User: A leucine on a loop of this shikimate kinase, from Clostridia, lies against both a helix and a strand of a 64-residue minibinder. How does the binder meet the site around it?

Target: MRILLVGVSCVGKSTIGKLLAEKLGYKFFDFDFEVEKRMGEHISSIKNRTLSEHGYREEVKHILRDILSEHKDDIVIAMPPSGLFHNYYAIIKKHPDVLTIALKDKAKNIVERLTFYDDESKPIYNVVNEDNKHLYYEDVKKDIEYFGRTYNKAKMQFNLNGMNANDSADALIQVIKQYIEKHDLMKSTNDD

Starting binder: MIRRIIRRILRFLRRLARILDIDEIDRLAYKILKILMKIYPDYDYYFSMEYINGKIEPTITAKR

Backbone model:
Amino acid sequence: MRILLVGVSCVGKSTIGKLLAEKLGYKFFDFDFEVEKRMGEHISSIKNRTLSEHGYREEVKHILRDILSEHKDDIVIAMPPSGLFHNYYAIIKKHPDVLTIALKDKAKNIVERLTFYDDESKPIYNVVNEDNKHLYYEDVKKDIEYFGRTYNKAKMQFNLNGMNANDSADALIQVIKQYIEKHDLMKSTNDD
Amino acid sequence: MIRRIIRRILRFLRRLARILDIDEIDRLAYKILKILMKIYPDYDYYFSMEYINGKIEPTITAKR
């Protein structure tokens, strides 16, 4: 199975995707990491030479094509929040076996799970407090409005309902197994 | 002047934003900016959809 995760920033796509891949025995890709690795430069440098976010996606969309060409099965890809915008969606449509999953949660739940890191990748606690919580809440709401309409294009929408990353990965495995069984049953019927 | 041209483009994009989604507006703006860059190459152009007064609005910057 090839799985592609989308969702707003900080919903947990990379954390959940990594756990999901570990539990399935699949290979994991973070798309933004693959962009920087394969292009040999920071995303900010790429964006500095483009006319818009669309222009950026045009520059890097071939990396999604390459991952899907190199790996025909058993992968999980964590996409940026724009993962179903036209640049990427046009490529995804050419691979009908790819299961696209939009991860969703309420803004309050996303804010409650926010973790911040210092320069050594160690967590910093208590960054979000009662005085600044509304700013993070508003930022998450803006992202949901900005990207959320595209998530209807995913084959599956999955509500986290405030679950942590490990519980979300466990629940996703069950839903993915049900999806596979349903499609295998439909294939057996069509073969008749 | 480039400011007047940009203002006319933004007015056009704002009208289309009532029927097109953000992805479609960005695609159209990208094509328009490619043309602007050919005609007026002395500016660094950038298009984005930004929150202004509680609404997502098209913006274009042109920096020399």
């Amino acid at each position: 199975m090839r799985i592609l995760l989308v969702g707003v920033s900080c919903v947990g796509k990379s954390t959940i995707g990594k756990l999901l891949a570990e539990k399935l025995g699949y290979k994991f890709f973070d798309f933004d990491f693959e962009v920087e690795k394969r292009m040999g430069e920071h995303i900010s440098s790429i964006k500095n030479r483009t006319l818009s976010e669309h222009g950026y996606r045009e520059e890097v969309k071939h990396i999604l094509r390459d991952i899907l060409s190199e790996h025909k099965d058993d992968i999980v890809i964590a996409m940026p929040p724009s993962g179903l915008f036209h640049n990427y969606y046009a490529i995804i449509k050419k691979h009908p076996d790819v299961l696209t999953i939009a991860l969703k949660d309420k803004a309050k739940n996303i804010v409650e799970r926010l973790t911040f890191y210092d320069d050594e990748s160690k967590p910093i606690y208590n960054v979000v407090n009662e005085d600044n919580k509304h700013l993070y809440y508003e930022d998450v709401k803006k992202d949901i409005e900005y990207f959320g309409r595209t998530y209807n294009k995913a084959k599956m929408q999955f509500n986290l309902n405030g679950m942590n990353a490990n519980d979300s990965a466990d629940a996703l495995i069950q839903v993915i197994k049900q999806y596979i069984e349903k499609h295998d049953l439909m294939k057996s019927t069509n073969d008749d | 002047m480039i400011r007047r041209i940009i203002r006319r483009i933004l007015r056009f994009l704002r009208r289309l934003a009532r029927i097109l989604d953000i992805d479609e507006i960005d695609r159209l703006a990208y094509k328009i900016l490619k043309i602007l860059m050919k005609i007026y190459p002395d500016y660094d152009y950038y298009f984005s959809m930004e929150y202004i007064n509680g609404k997502i609005e098209p913006t274009i910057t042109a920096k020399r």

Expert: That leucine is the target's L51, met by the binder's Y30 and L33 from helix 2 and Y46 and F47 from strand 1. Helix 2 also reaches the target's H54, R57, F85 and H86, while the binder's I22, M49 and I56 gather at the target's Y146. Every structure and shift in binding here is computed, not measured. Each step changes the binder and is compared with the baseline, the best design so far.

User: Is E24D+Y51W predicted to be a stronger or a weaker candidate?

Expert: Stronger, it seems, and it becomes the baseline. Position 24, in helix 2, has no lasting contact before or after. On strand 1, W51 lies against the target's K142 and E145 as Y51 does, but without the hydrogen bond to E145. Its broader ring may cover their aliphatic stems better, though the two changes are not separated.

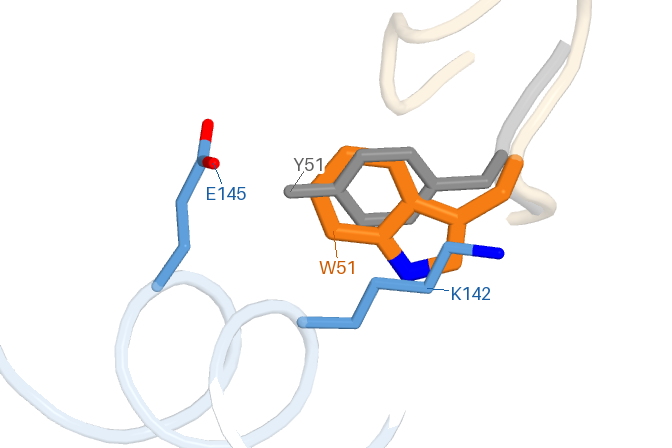
Y51W beside the target's K142 and E145, with the old side chain gray, the new one orange and target residues blue. These views use one predicted model apiece and draw its polar contacts as dashes; some don't hold up in repeat predictions, and the text doesn't count them.

User: Which direction does predicted binding move with D26N+Y45F+Y46R?

Expert: Upward, and all three changes carry forward. In helix 2, D26 has a salt bridge to the target's R57 and hydrogen bonds to S52 and the H54 backbone; neutral N26 trades these for a hydrogen bond to Y146. On strand 1, R46 hydrogen-bonds to the backbone of the target's N48 and T50, keeping contact with L51 but leaving S52. Position 45 only grazes L51 either way. Which change helps is unclear.

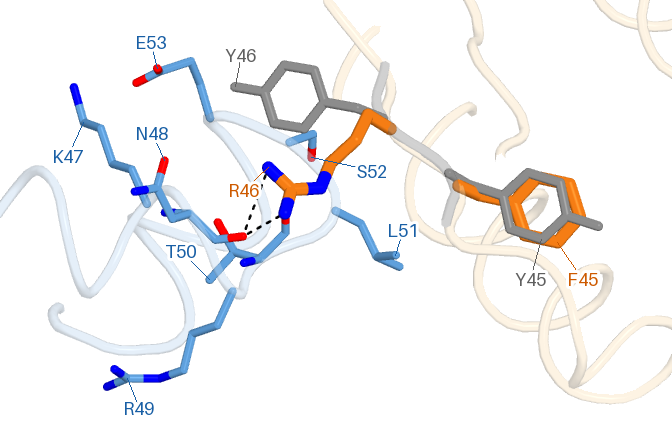
Y46R and Y45F beside the target's K47 to E53.

User: Is F45L+R46I predicted to improve on the baseline?

Expert: No, it is a large step backward. Isoleucine's side chain cannot make R46's hydrogen bonds, and both new residues merely brush the target's L51. The binder's L33 also loses L51, suggesting a looser hold on the whole loop.

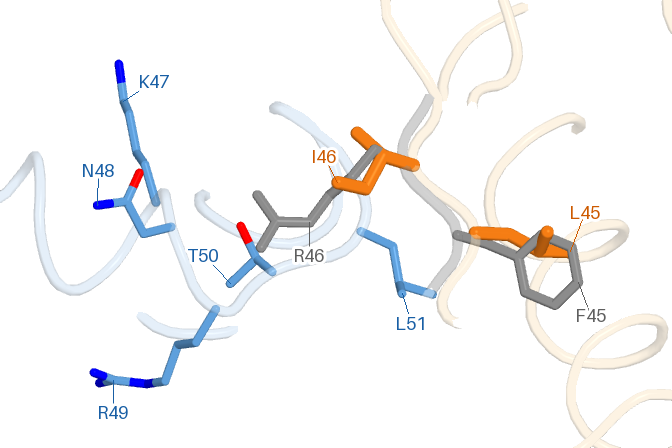
R46I and F45L near the target's N48, T50 and L51.

User: Would I22K+L33V+F47Y be expected to bind less well?

Expert: Yes, less well. K22 still touches the target's Y146 and V33 its L51, while Y47 keeps the backbone hydrogen bond to L51 and the contact with S52. The binder's K34, however, loses L51. A smaller residue at 33 or a charge at 22 may fit less snugly.

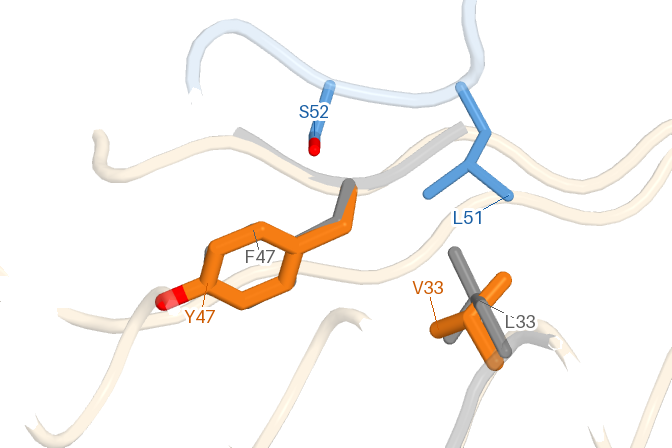
F47Y and L33V at the target's L51 and S52.

User: In the model, does N26L+L33E tighten or loosen the complex?

Expert: It loosens it greatly, leaving no reliable binding arrangement. Leucine cannot replace N26's hydrogen bond to the target's Y146, and glutamate brings a charge to where L33 meets the nonpolar L51. Either could be responsible.

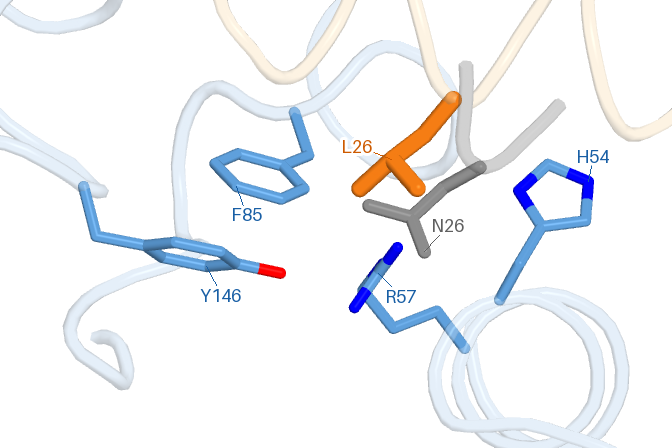
N26L among the target's H54, R57, F85 and Y146.

User: Does D23S+R27H make a stronger or a weaker predicted binder?

Expert: Much weaker, with no trustworthy placement on the target. In the baseline's helix 2, D23 rests against the target's F85 and H86 and hydrogen-bonds to the H86 backbone, while R27 lies against H54 and H86. The shorter replacements may not reach these partners.

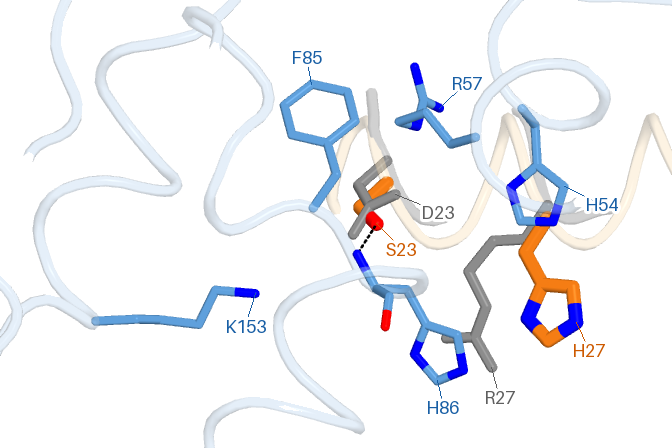
D23S and R27H near the target's H54, F85 and H86.

User: Where does computed binding go with I22F+N26Q?

Expert: Nowhere; it stays about flat, and the baseline stands. F22 takes over the packing against the target's Y146. Q26 keeps the hydrogen bond to Y146 and adds one to the H54 backbone. A larger hydrophobe and a longer amide appear acceptable together.

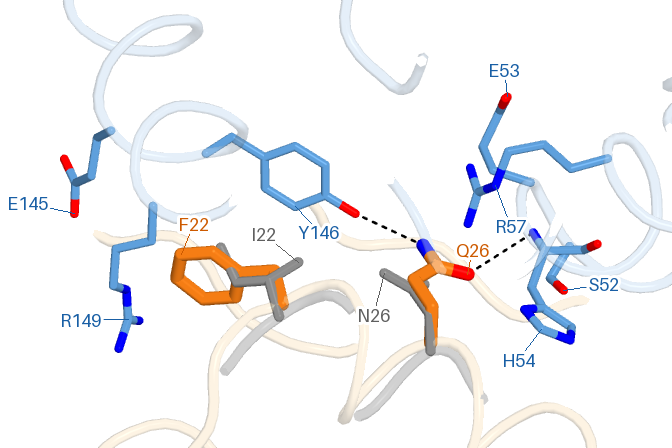
N26Q and I22F near the target's H54, R57 and Y146.

User: Do the predictions make N26E+L33H an improvement?

Expert: No, a major setback. E26 forms a salt bridge with the target's R57 and still bonds to Y146, and the binder's D21 gains contact with R149. But although H33 touches the target's L51, the binder's Y30 and K34 lose it, and R46 loses its bond to T50. The salt bridge apparently cannot offset weaker packing around that loop.

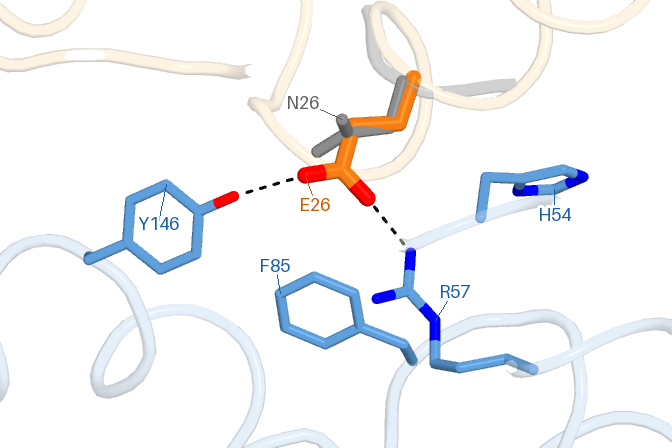
N26E beside the target's H54, R57, F85 and Y146.

User: Would R27Y+Y30Q+W51E bind less well in the model?

Expert: Yes, far less well, and its position on the target becomes uncertain. The baseline's Y30 spans the target's L51, H54 and G55, R27 meets H54 and H86, and W51 covers K142 and E145. Replacing both rings with smaller polar side chains probably removes useful packing, though the blame cannot be divided.

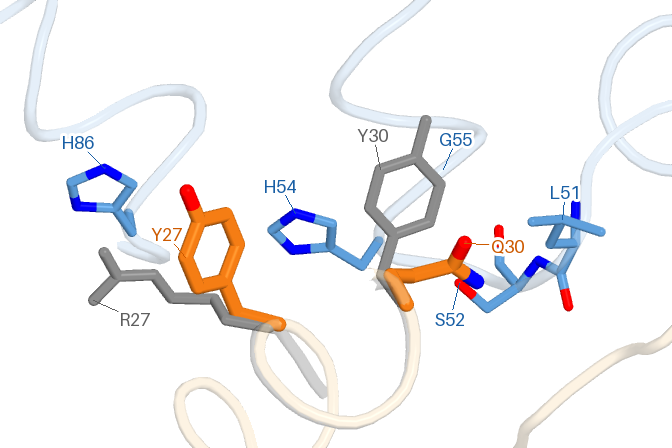
Y30Q and R27Y, laid onto the earlier design's pose, near the target's L51, H54, G55 and H86.

User: Does D23L+M49I tighten or loosen the modelled complex?

Expert: It loosens it severely, and no dependable arrangement emerges. Leucine's side chain cannot make D23's hydrogen bond to the target's H86 backbone. On strand 1, branched isoleucine may also sit against the target's Y146 less comfortably than flexible methionine.

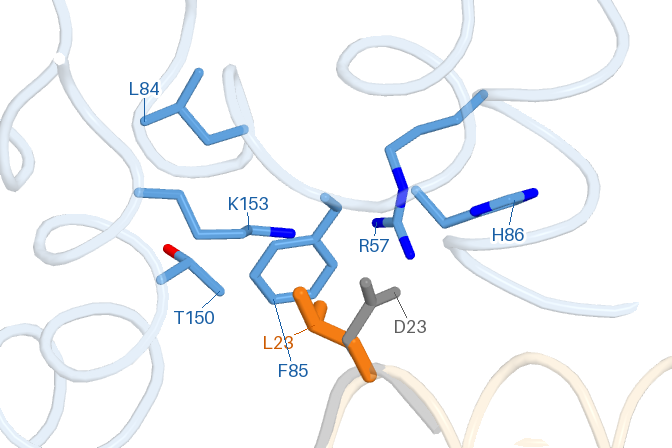
D23L, laid onto the earlier design's pose, near the target's R57, F85 and H86.

User: Is R27E+S48E+M49L a stronger or a weaker candidate by prediction?

Expert: Far weaker, it seems. E27 still meets the target's H54 and hydrogen-bonds to H86, L49 still meets Y146, and position 48 makes no lasting contact. R46 gains a bond to the target's K47 backbone, but both it and K34 lose L51, and I56, on strand 2, loses Y146. The lost packing may outweigh the new bonds.

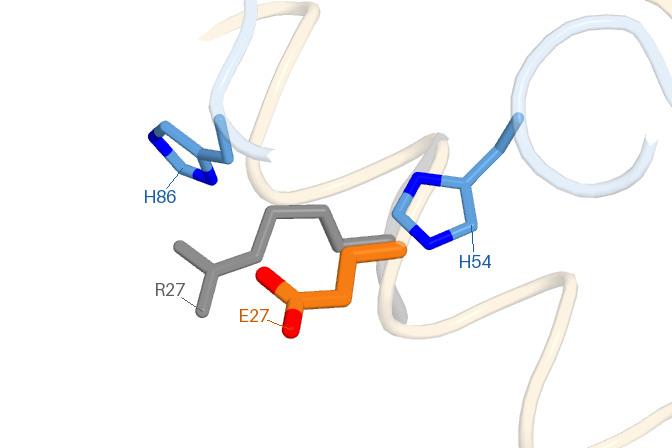
R27E beside the target's H54 and H86.

User: Which way does predicted binding move with I22M+D23W?

Expert: Sharply downward, with no convincing fit. Methionine keeps position 22 hydrophobic beside the target's Y146, whereas tryptophan puts a bulky ring where D23 meets F85 and H86. Serine, leucine and tryptophan at 23 all accompany this result, which suggests the aspartate matters, though none comes alone.

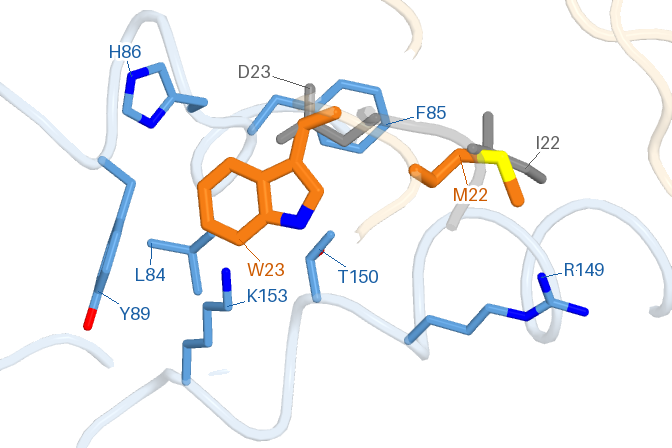
D23W and I22M near the target's F85, H86 and R149.

User: Is Y30S+F47K expected to improve on the baseline?

Expert: No, it falls far behind, and the model cannot place it reliably. Serine is too small to span the target's L51, H54 and G55 as Y30 does. Lysine could in principle keep F47's backbone bond to L51, but offers no ring to rest against S52.

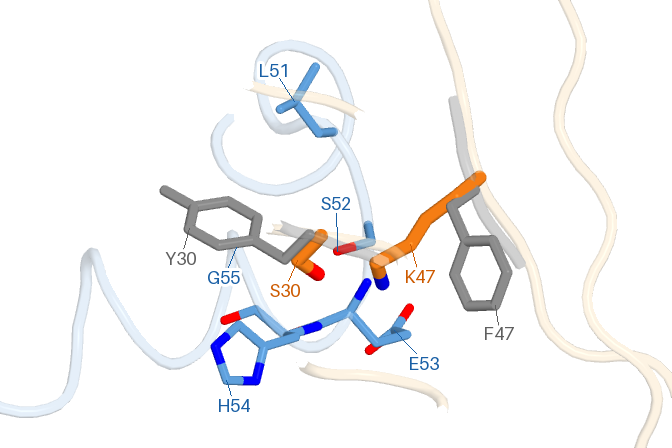
Y30S and F47K, laid onto the earlier design's pose, near the target's L51, S52, H54 and G55.

User: Is N26F+R27Y+W51D predicted to bind less well?

Expert: Yes, much less well. F26 lies against the target's S52, E53 and H54 but gives up the bond to Y146, while Y27 keeps H54 and H86. D51 trades tryptophan's packing for a salt bridge to the target's K142, and R46 loses the target's L51. Again, a salt bridge seems insufficient compensation.

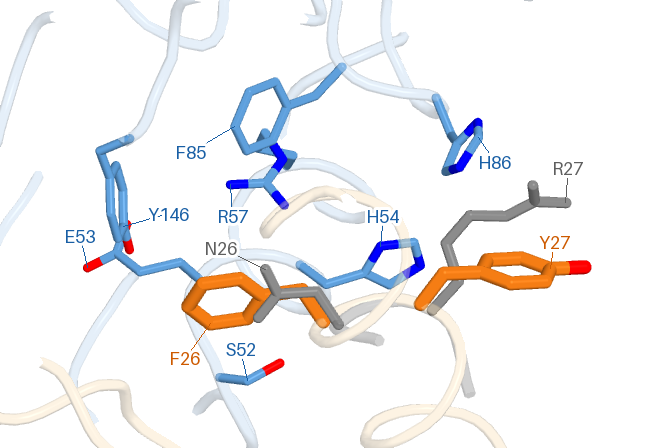
N26F and R27Y near the target's S52, E53, H54, H86 and Y146.

User: Does the computed complex tighten or loosen with F45W+M49I?

Expert: It loosens. Even W45 only skims the target's L51. I49 touches the target's Y146, but the binder's I56 no longer does, and R46 loses its bond to T50. M49L also coincides with I56 losing this contact, so methionine may help organize the cluster.

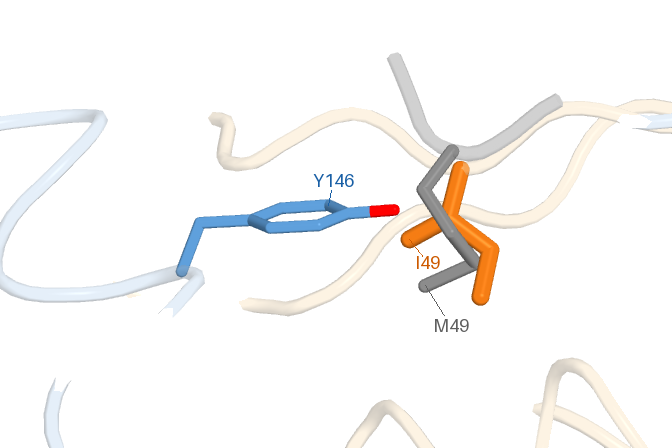
M49I beside the target's Y146.

User: Is A17L+I22V a stronger or a weaker candidate in the model?

Expert: Stronger, it seems, and it becomes the baseline. Position 17, in helix 1, has no lasting target contact either way, and V22 meets the target's Y146 just as I22 does. The contacts do not explain the gain; L17 might steady the binder's own fold.

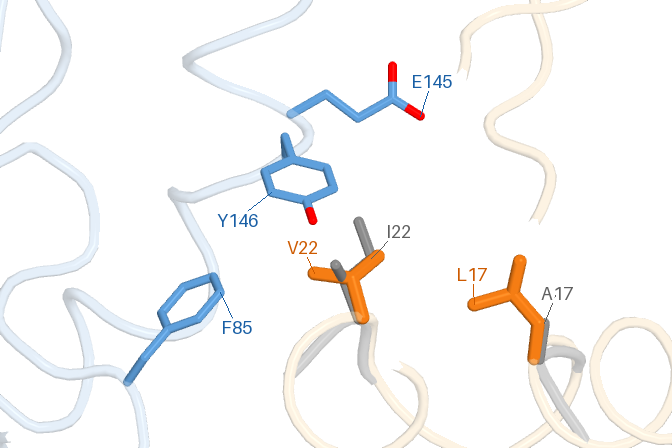
I22V and A17L, with the target's F85, E145 and Y146.

User: How does predicted binding move with D24E+F45Y+R46Y?

Expert: It stays roughly level, so the baseline is kept. E24 makes no lasting contact and Y45 grazes the target's L51. Y46 exchanges R46's bond to the target's N48 backbone for packing on L51 and S52. All three restore starting residues, hinting that the earlier gains owe more to W51 and N26.

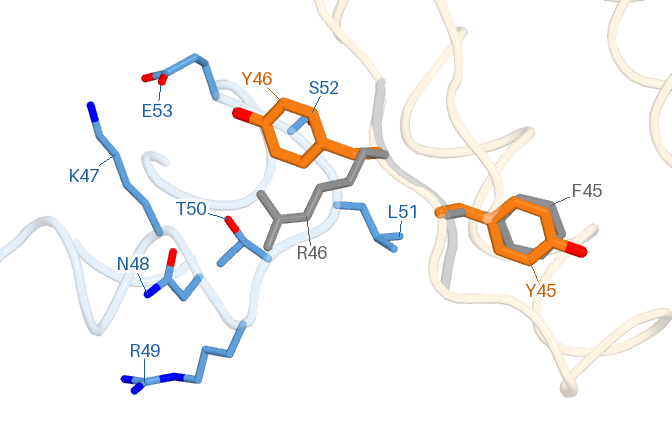
R46Y and F45Y beside the target's K47 to E53.

User: Does the model rate N26R+F45A+I56T an improvement?

Expert: No, a long step backward, with no credible docking. Arginine at 26 may crowd the target's Y146 or repel its R57. Threonine offers less nonpolar surface than I56 for Y146, and alanine removes a ring at the edge of the target's L51.

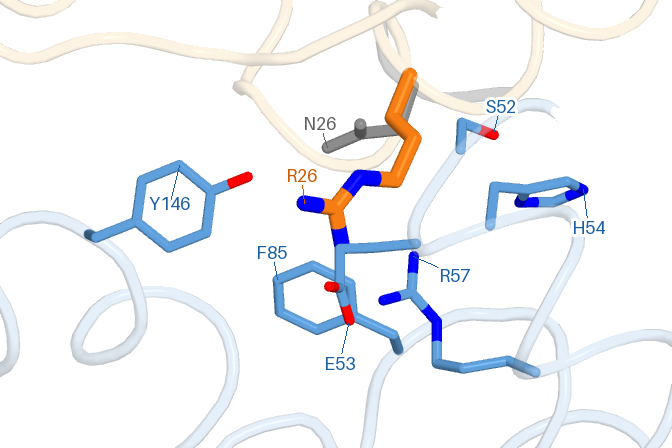
N26R, laid onto the earlier design's pose, near the target's H54, R57 and Y146.

User: Which design is best overall, and what does this target want?

Expert: The best carries A17L+I22V+E24D+D26N+Y45F+Y46R+Y51W. It is predicted to bind far better than the start, with a confidently modelled interface.

Final binder: MIRRIIRRILRFLRRLLRILDVDDINRLAYKILKILMKIYPDYDFRFSMEWINGKIEPTITAKR

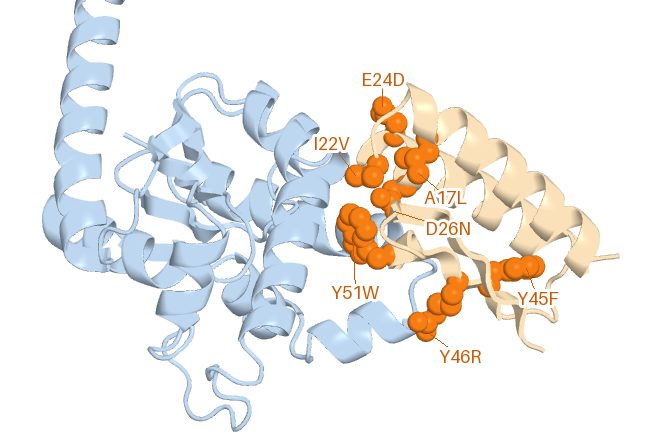
The whole final complex, with the target pale blue, the binder pale orange and side chains that differ from the start as orange spheres.

Since the changes come in groups, single-position preferences are inferences. The predictions favor enclosing the target's L51 with the binder's Y30, L33, K34 and M37, while F47 bonds to its backbone. That calls for rings at 30 and 47, leucine at 33, and either arginine or tyrosine at 46.

Around the target's Y146, they favor a hydrophobe at 22, methionine at 49, isoleucine at 56 and a neutral amide at 26. The target's F85, H86 and H54 suit the binder's D23 and R27, and its K142 and E145 suit a broad ring at the binder's position 51.

They disfavor polar residues at 30 or 33, acids at 51, replacing D23 or R27, and hydrophobes or arginine at 26. Above all, they discourage gaining a salt bridge or hydrogen bond at the cost of packing around the target's L51 and Y146.